# A minibinder against a death-on-curing toxin

The starting design is a 69-residue helical minibinder modelled against a type II toxin-antitoxin system death-on-curing family toxin from Marinihelvus fidelis.

Target: MRNRAVFYWLDKPEILAQQRLLIDIYGGAHGVLNEGALDSTLARPVNLNAYEGVDDPCRLAACYGYGFAKNHCFVDGNKRVALVTMDVFLGLHDLDLCASEPEAVAIILALCTDDLNEDELARWLRLNTRPLD

Starting binder: MSRFYKYFKPLSKSDFLKFGTLAVAIRLSSNAKKAFELMKKLAKKNPKLQIAFEKFAEFAEKGYLKRIK

A model of the two together, with the target as the first chain:
């Protein structure tokens, strides 16, 4: 009794809408800087699940977060997209990312400075995530 | 605590993501008023969004929105 989880994958129109909302709130420029990077960032967690058998929602969320923090998909808002995407992906899967806001920001910054890698991000998410119920 | 996702579960995935994005922005506190007003505007689109907004707003006013003046 476990695994074979069905995941709700994030698609491009949804992430574009998210970036637009975040720019509307925080300022900066709308738009995609690198379409190929956006496509690969969205595909990678799906491929981890399909071809490497990754069933851990925290590992899949880390894949999204790492990609958005590092791949420069958007003109602006990449760090916020990374953070919000991890939170919302986990929420879609009945998981509550319960870290404090300053700590979550610090984790994203550590990715951007190469002080944290993708596996360490996944571990941090596991330690800071609990069931919604 | 980000326990607001239960209020968004009846929504389509697309609307869940929009409301989730705005709710996390409110939790991050910077520009929370602007994020709340965008969510309120989106809620006018249909009754499911309006119901989700009303439940979230009641929850948020007990905590997050006290910081908005």
């Amino acid at each position: 009794m476990r695994n074979r989880a069905v995941f709700y994958w994030l698609d491009k129109p949804e992430i574009l809408a998210q970036q637009r909302l975040l720019i509307d709130i925080y300022g900066g420029a709308h738009g995609v800087l690198n379409e190929g990077a956006l496509d690969s960032t969205l595909a990678r967690p799906v491929n981890l699940n399909a071809y490497e058998g990754v069933d851990d929602p925290c590992r899949l969320a880390a894949c999204y977060g790492y990609g958005f923090a590092k791949n420069h998909c958007f003109v602006d808002g990449n760090k916020r997209v990374a953070l919000v995407t991890m939170d919302v992906f986990l929420g879609l899967h009945d998981l509550d990312l319960c870290a404090s806001e300053p700590e979550a920001v610090a984790i994203i910054l550590a990715l951007c400075t190469d002080d944290l890698n993708e596996d360490e991000l996944a571990r941090w998410l596991r330690l800071n995530t609990r069931p919604l119920d | 605590m980000s326990r607001f996702y239960k209020y968004f579960k009846p929504l389509s995935k697309s609307d869940f993501l929009k409301f989730g994005t705005l709710a996390v922005a409110i939790r991050l506190s910077s520009n929370a008023k602007k994020a709340f007003e965008l969510m309120k505007k989106l809620a006018k689109k249909n009754p499911k969004l309006q119901i989700a907004f009303e439940k979230f707003a009641e929850f948020a006013e007990k905590g997050y929105l006290k910081r908005i003046k």

The binder's second helix lies along the toxin, from a patch around V88, G91 and L92 to another around L21 and Y26. Its first helix sits near the toxin's D87 and D94, and its third rests on the toxin's I25.

Every structure and outcome here is predicted, and none is confirmed by experiment. Each candidate is compared with its parent, the best design so far.

## The first two helices

The first candidate combines L to G at position 17 with K to G at position 18, and the modelled interface deteriorates sharply. In the parent, L17 touches the toxin's L10, E14 and V88, while K18 leans on its L21. The candidate has no reliable placement. Two glycines remove that packing and probably loosen the helix, though their separate effects are unknown.

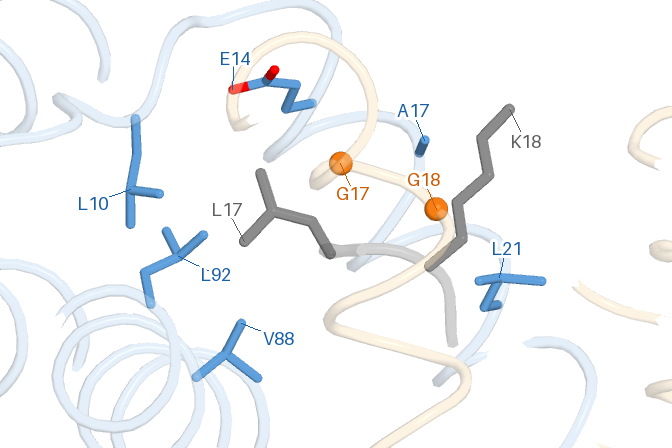
L17G and K18G on the parent's pose near the toxin's L10, E14, L21 and V88, with old side chains gray, new ones orange and target residues blue. In every panel, a dashed line is a polar contact in that particular model; only those that persist from model to model count as bonds in the text.

With Y to A at position 5, the design underperforms badly in silico. The tyrosine lies against the toxin's D87, V88 and G91, hydrogen bonding to D87 and the backbone of V88. Alanine offers neither the ring nor the hydroxyl, and the binder's position becomes uncertain.

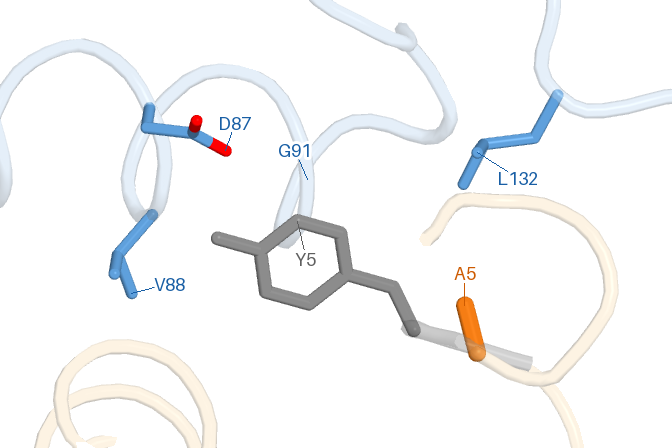
Y5A on the parent's pose, beside the toxin's D87, V88 and G91.

K to E at position 9 makes the modelled interface deteriorate steeply. The lysine's salt bridge to the toxin's D94 disappears, glutamate finds no lasting partner, and the binder sits differently. That charge pair may help set its orientation.

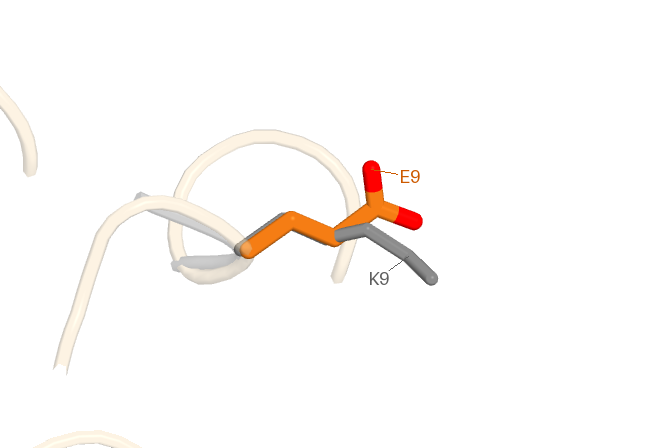
K9E, with the old binder overlaid on the new pose and no target residue near enough to draw.

A candidate with K to D at position 13 underperforms in silico. K13, in the second helix, forms a salt bridge with the toxin's E14 and a hydrogen bond to the backbone of its W9. Aspartate cannot stand in for either, and it ends up against the toxin's Y26 in a different pose.

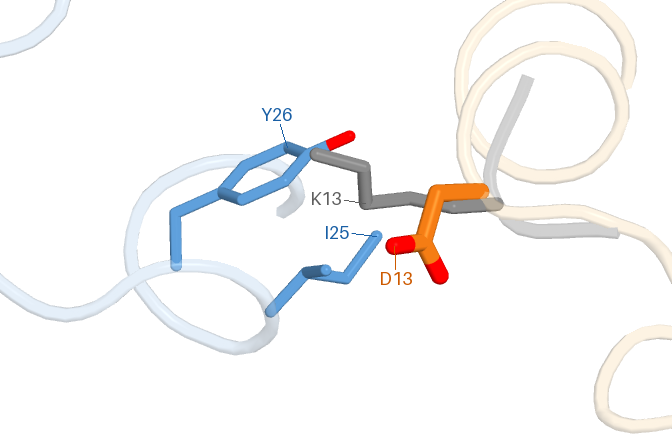
K13D near the toxin's I25 and Y26, with the old binder overlaid on the new pose.

After T to P at position 21, the modelled interface deteriorates severely. Threonine hydrogen bonds to the toxin's Q18 and nestles against its L21, L22 and V84. Proline lacks the hydroxyl and tends to kink a helix, which could explain why no dependable pose emerges.

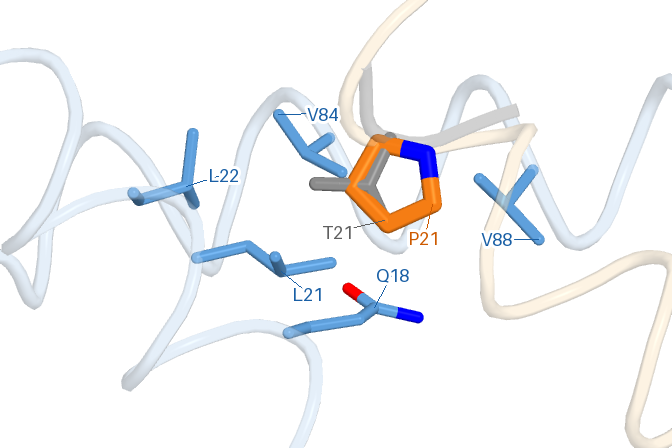
T21P beside the toxin's Q18, L21, L22 and V84.

## An outer loop and the middle of the interface

N to S at position 46 outperforms the parent in silico. Neither side chain in this loop keeps contact with the toxin. The binder's K13 gains a salt bridge to the toxin's D11, but the contacts do not show why a distant mutation should help. This candidate becomes the parent.

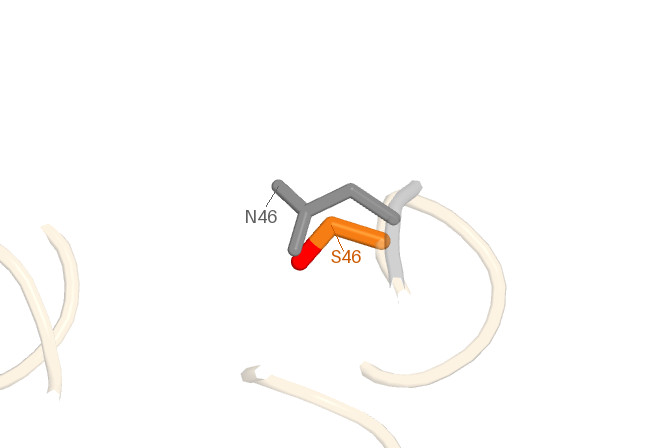
N46S, with no target residue near enough to draw.

G to A at position 20 follows, and the modelled interface deteriorates sharply. Glycine only grazes the toxin's V88, whereas alanine presses against it, and the binder's K34 gains a hydrogen bond to the backbone of the toxin's D24. Added contact is no guarantee of a better fit: the helix may pass too close here to leave room for a methyl group.

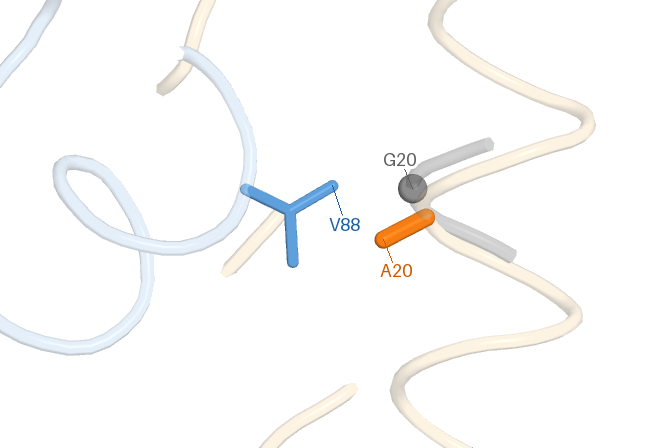
G20A next to the toxin's V88.

Pairing F to Y at position 16 with A to Q at position 25 yields a design that underperforms heavily in silico. F16 rests on the toxin's V88, G91 and L92, and tyrosine adds hydrogen bonds to the backbone of the latter two. Glutamine extends alanine's contact with the toxin's Y26 to L22 and I25, and hydrogen bonds to Y26. Meanwhile the binder's S2, Y5 and N31 each lose a hydrogen bond. The new bonds may strain the wider fit, but neither mutation can be singled out.

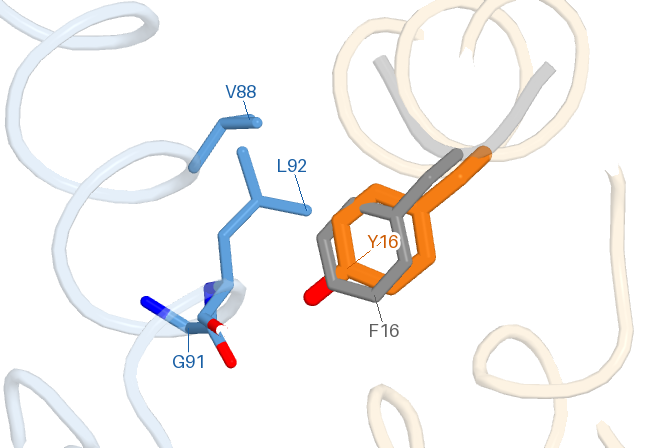
F16Y against the toxin's V88, G91 and L92.

The modelled interface deteriorates greatly with F to L at position 16. Of the three toxin residues under the ring, leucine reaches only L92, and the binder's Y5 loses hydrogen bonds to the toxin's D87 and V88. Being hydrophobic is apparently not enough here.

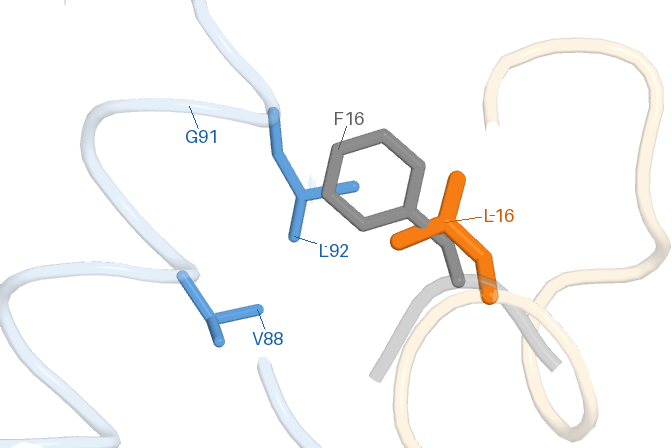
F16L beside the toxin's V88, G91 and L92.

F to W at position 16 underperforms in silico. Tryptophan still covers the toxin's V88, G91 and L92, and the binder's R27 gains a hydrogen bond to the backbone of the toxin's A99. However, the binder's S2 and K13 lose their links to D96 and D11. The site seems to prefer a flat ring of phenylalanine's size.

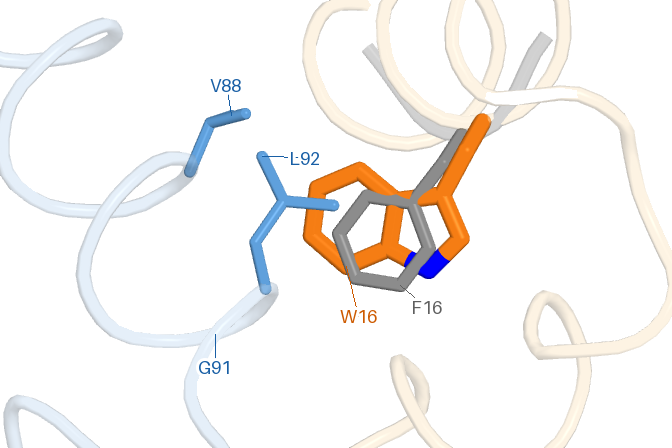
F16W over the toxin's V88, G91 and L92.

## Around the toxin's acidic residues

With K to W at position 9, the modelled interface deteriorates drastically. The salt bridge to the toxin's D94 goes, tryptophan makes no consistent contact, and the pose changes. Since neutral and acidic replacements both do this, the missing lysine is the likelier common cause.

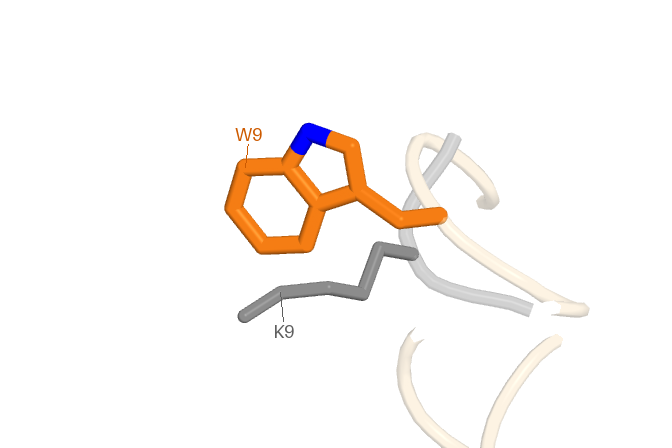
K9W, with the old binder overlaid on the new pose and no target residue near enough to draw.

Y to M at position 5 underperforms the parent in silico. Methionine keeps the packing on the toxin's D87, V88 and G91 and reaches L132, but loses tyrosine's hydrogen bonds. The setback is smaller than alanine's on the earlier parent, suggesting that both bulk and hydroxyl contribute.

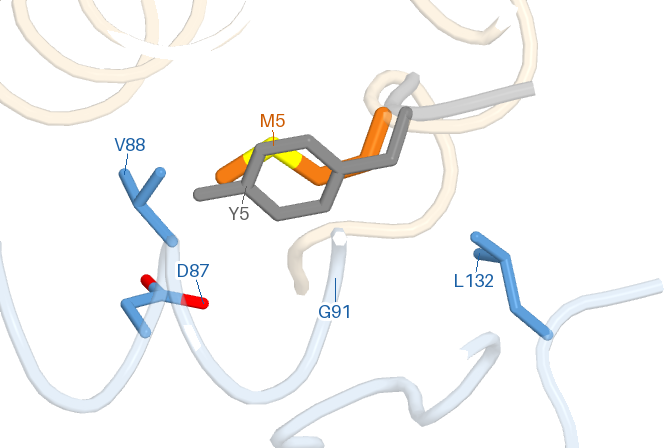
Y5M among the toxin's D87, V88, G91 and L132.

When V to K at position 24 is introduced, the modelled interface deteriorates. Lysine keeps valine's contacts with the toxin's V84 and D87, adds L83, and forms a salt bridge with E101. Yet the binder's Y5 loses its bond to the V88 backbone, and K13 its bridge to D11. A long, charged side chain may be awkward to accommodate in this spot.

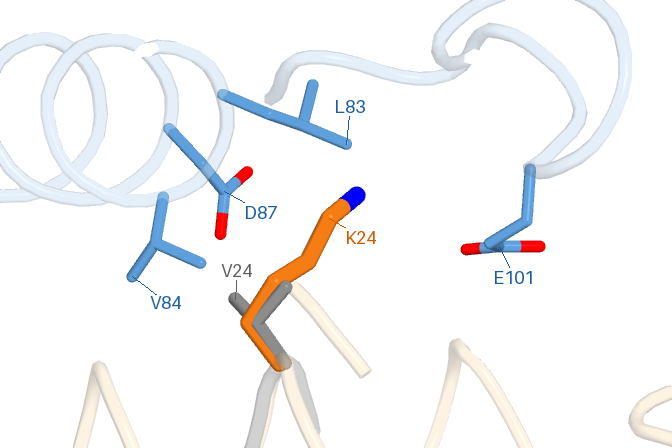
V24K near the toxin's L83, V84, D87 and E101.

K to W at position 13 underperforms by a wide margin in silico. In this parent, the lysine pairs with the toxin's D11 and E14, touches Y8 and bonds to the W9 backbone. Tryptophan gives all that up and lands on the toxin's Y26, R80, L83 and V84 in another pose.

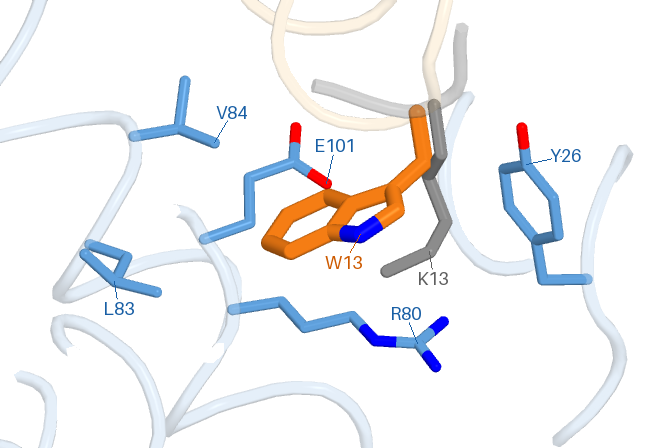
K13W near the toxin's Y26, R80, L83 and V84, with the old binder overlaid on the new pose.

Together, M to V at position 1 and K to E at position 13 make the modelled interface deteriorate. M1's backbone hydrogen bond to the toxin's L97 disappears. The binder repositions, with glutamate touching the toxin's Y26 and pairing with R80, close to the like-charged E101. The mutations cannot be separated, but every replacement of K13 coincides with a changed pose, consistent with an anchoring role.

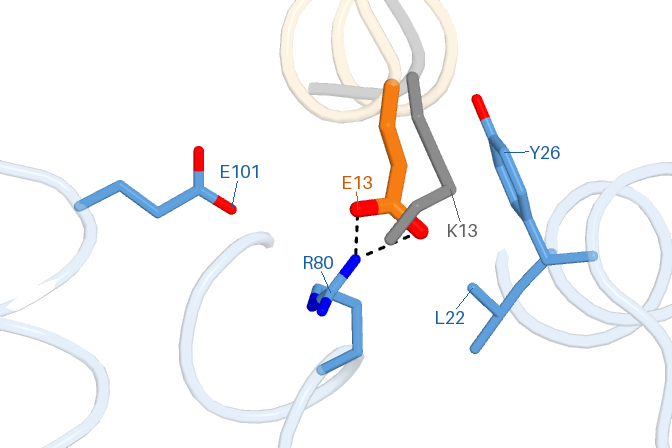
K13E near the toxin's Y26, R80 and E101, with the old binder overlaid on the new pose.

## Near the toxin's Y26 and E101

N to G at position 31 outperforms the parent in silico. Asparagine's hydrogen bond to the backbone of the toxin's I25 is lost, and glycine merely brushes I25 and Y26. The backbone of the binder's S30 now bonds to Y26, and R27 bonds to the toxin's L97 backbone, although S2's hydrogen bonds and K13's bridge to D11 go. Glycine may let this loop settle more comfortably. The mutation is carried forward.

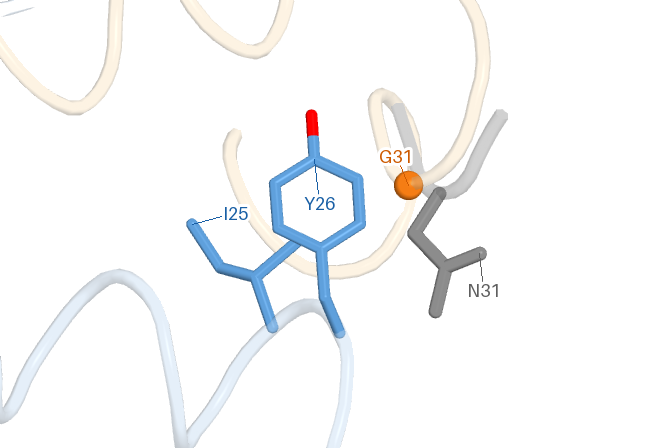
N31G beside the toxin's I25 and Y26.

A to V at position 25 with E to D at position 54 leaves the modelled interface essentially unchanged. Valine adds the toxin's I25 to alanine's contact with Y26, while position 54, in the fourth helix, stays off the interface. Elsewhere, the binder's S2 gains bonds to the toxin's D96, and L28 and A35 lose packing. These shifts may cancel, and the parent stays.

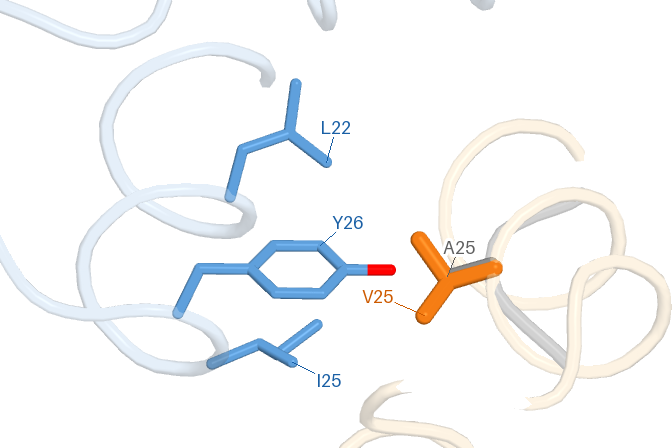
A25V near the toxin's L22, I25 and Y26.

With L to V at position 17 and L to D at position 28, the modelled interface improves. Valine keeps the toxin's E14 and V88 but no longer reaches L10 or L92. Aspartate gives up the toxin's L83 and sits beside E101, normally an unfavorable charge pairing. The binder's K13 regains its bridge to D11, while V24 loses touch with V84. The contacts do not readily explain the gain or assign it to either mutation, and both are kept.

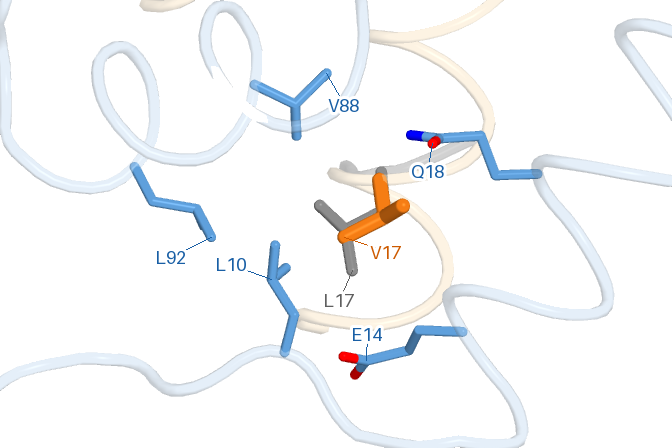
L17V near the toxin's L10, E14, V88 and L92.

## The whole interface

That candidate is the best overall. Carrying N46S, N31G, L17V and L28D, it far outperforms the starting design in silico and has a confidently predicted interface.

Final binder: MSRFYKYFKPLSKSDFVKFGTLAVAIRDSSGAKKAFELMKKLAKKSPKLQIAFEKFAEFAEKGYLKRIK

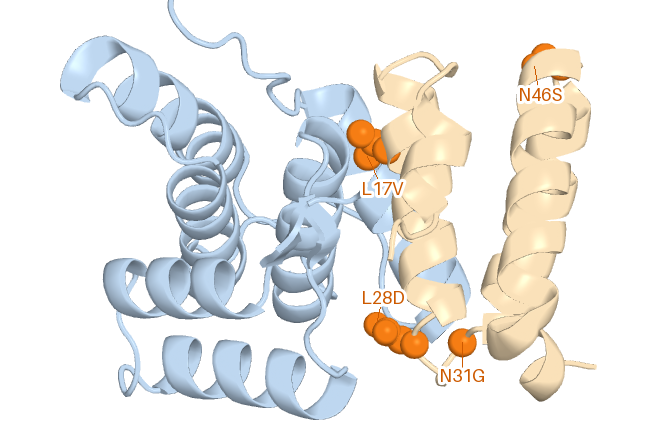
The final complex, with the target pale blue, the binder pale orange and side chains that differ from the start as orange spheres.

The predictions favor a binder that covers the toxin's V88, G91 and L92 with two rings: a hydrogen-bonding tyrosine at position 5 and a phenylalanine at 16. They favor lysines at binder positions 9 and 13, facing the toxin's D94 and its D11 and E14. Along the second helix, the best model has a modest hydrophobic residue at 17, glycine at 20, threonine at 21 against the toxin's Q18, and compact nonpolar residues at 24 and 25. The loops do better with glycine at 31 and serine at 46.

The same predictions argue against acidic or bulky aromatic replacements for those lysines, resizing F16, adding bulk at 20, lysine at 24, and proline or paired glycines in the second helix. New contacts often fail to pay off when those of the binder's Y5 or K13 are disturbed.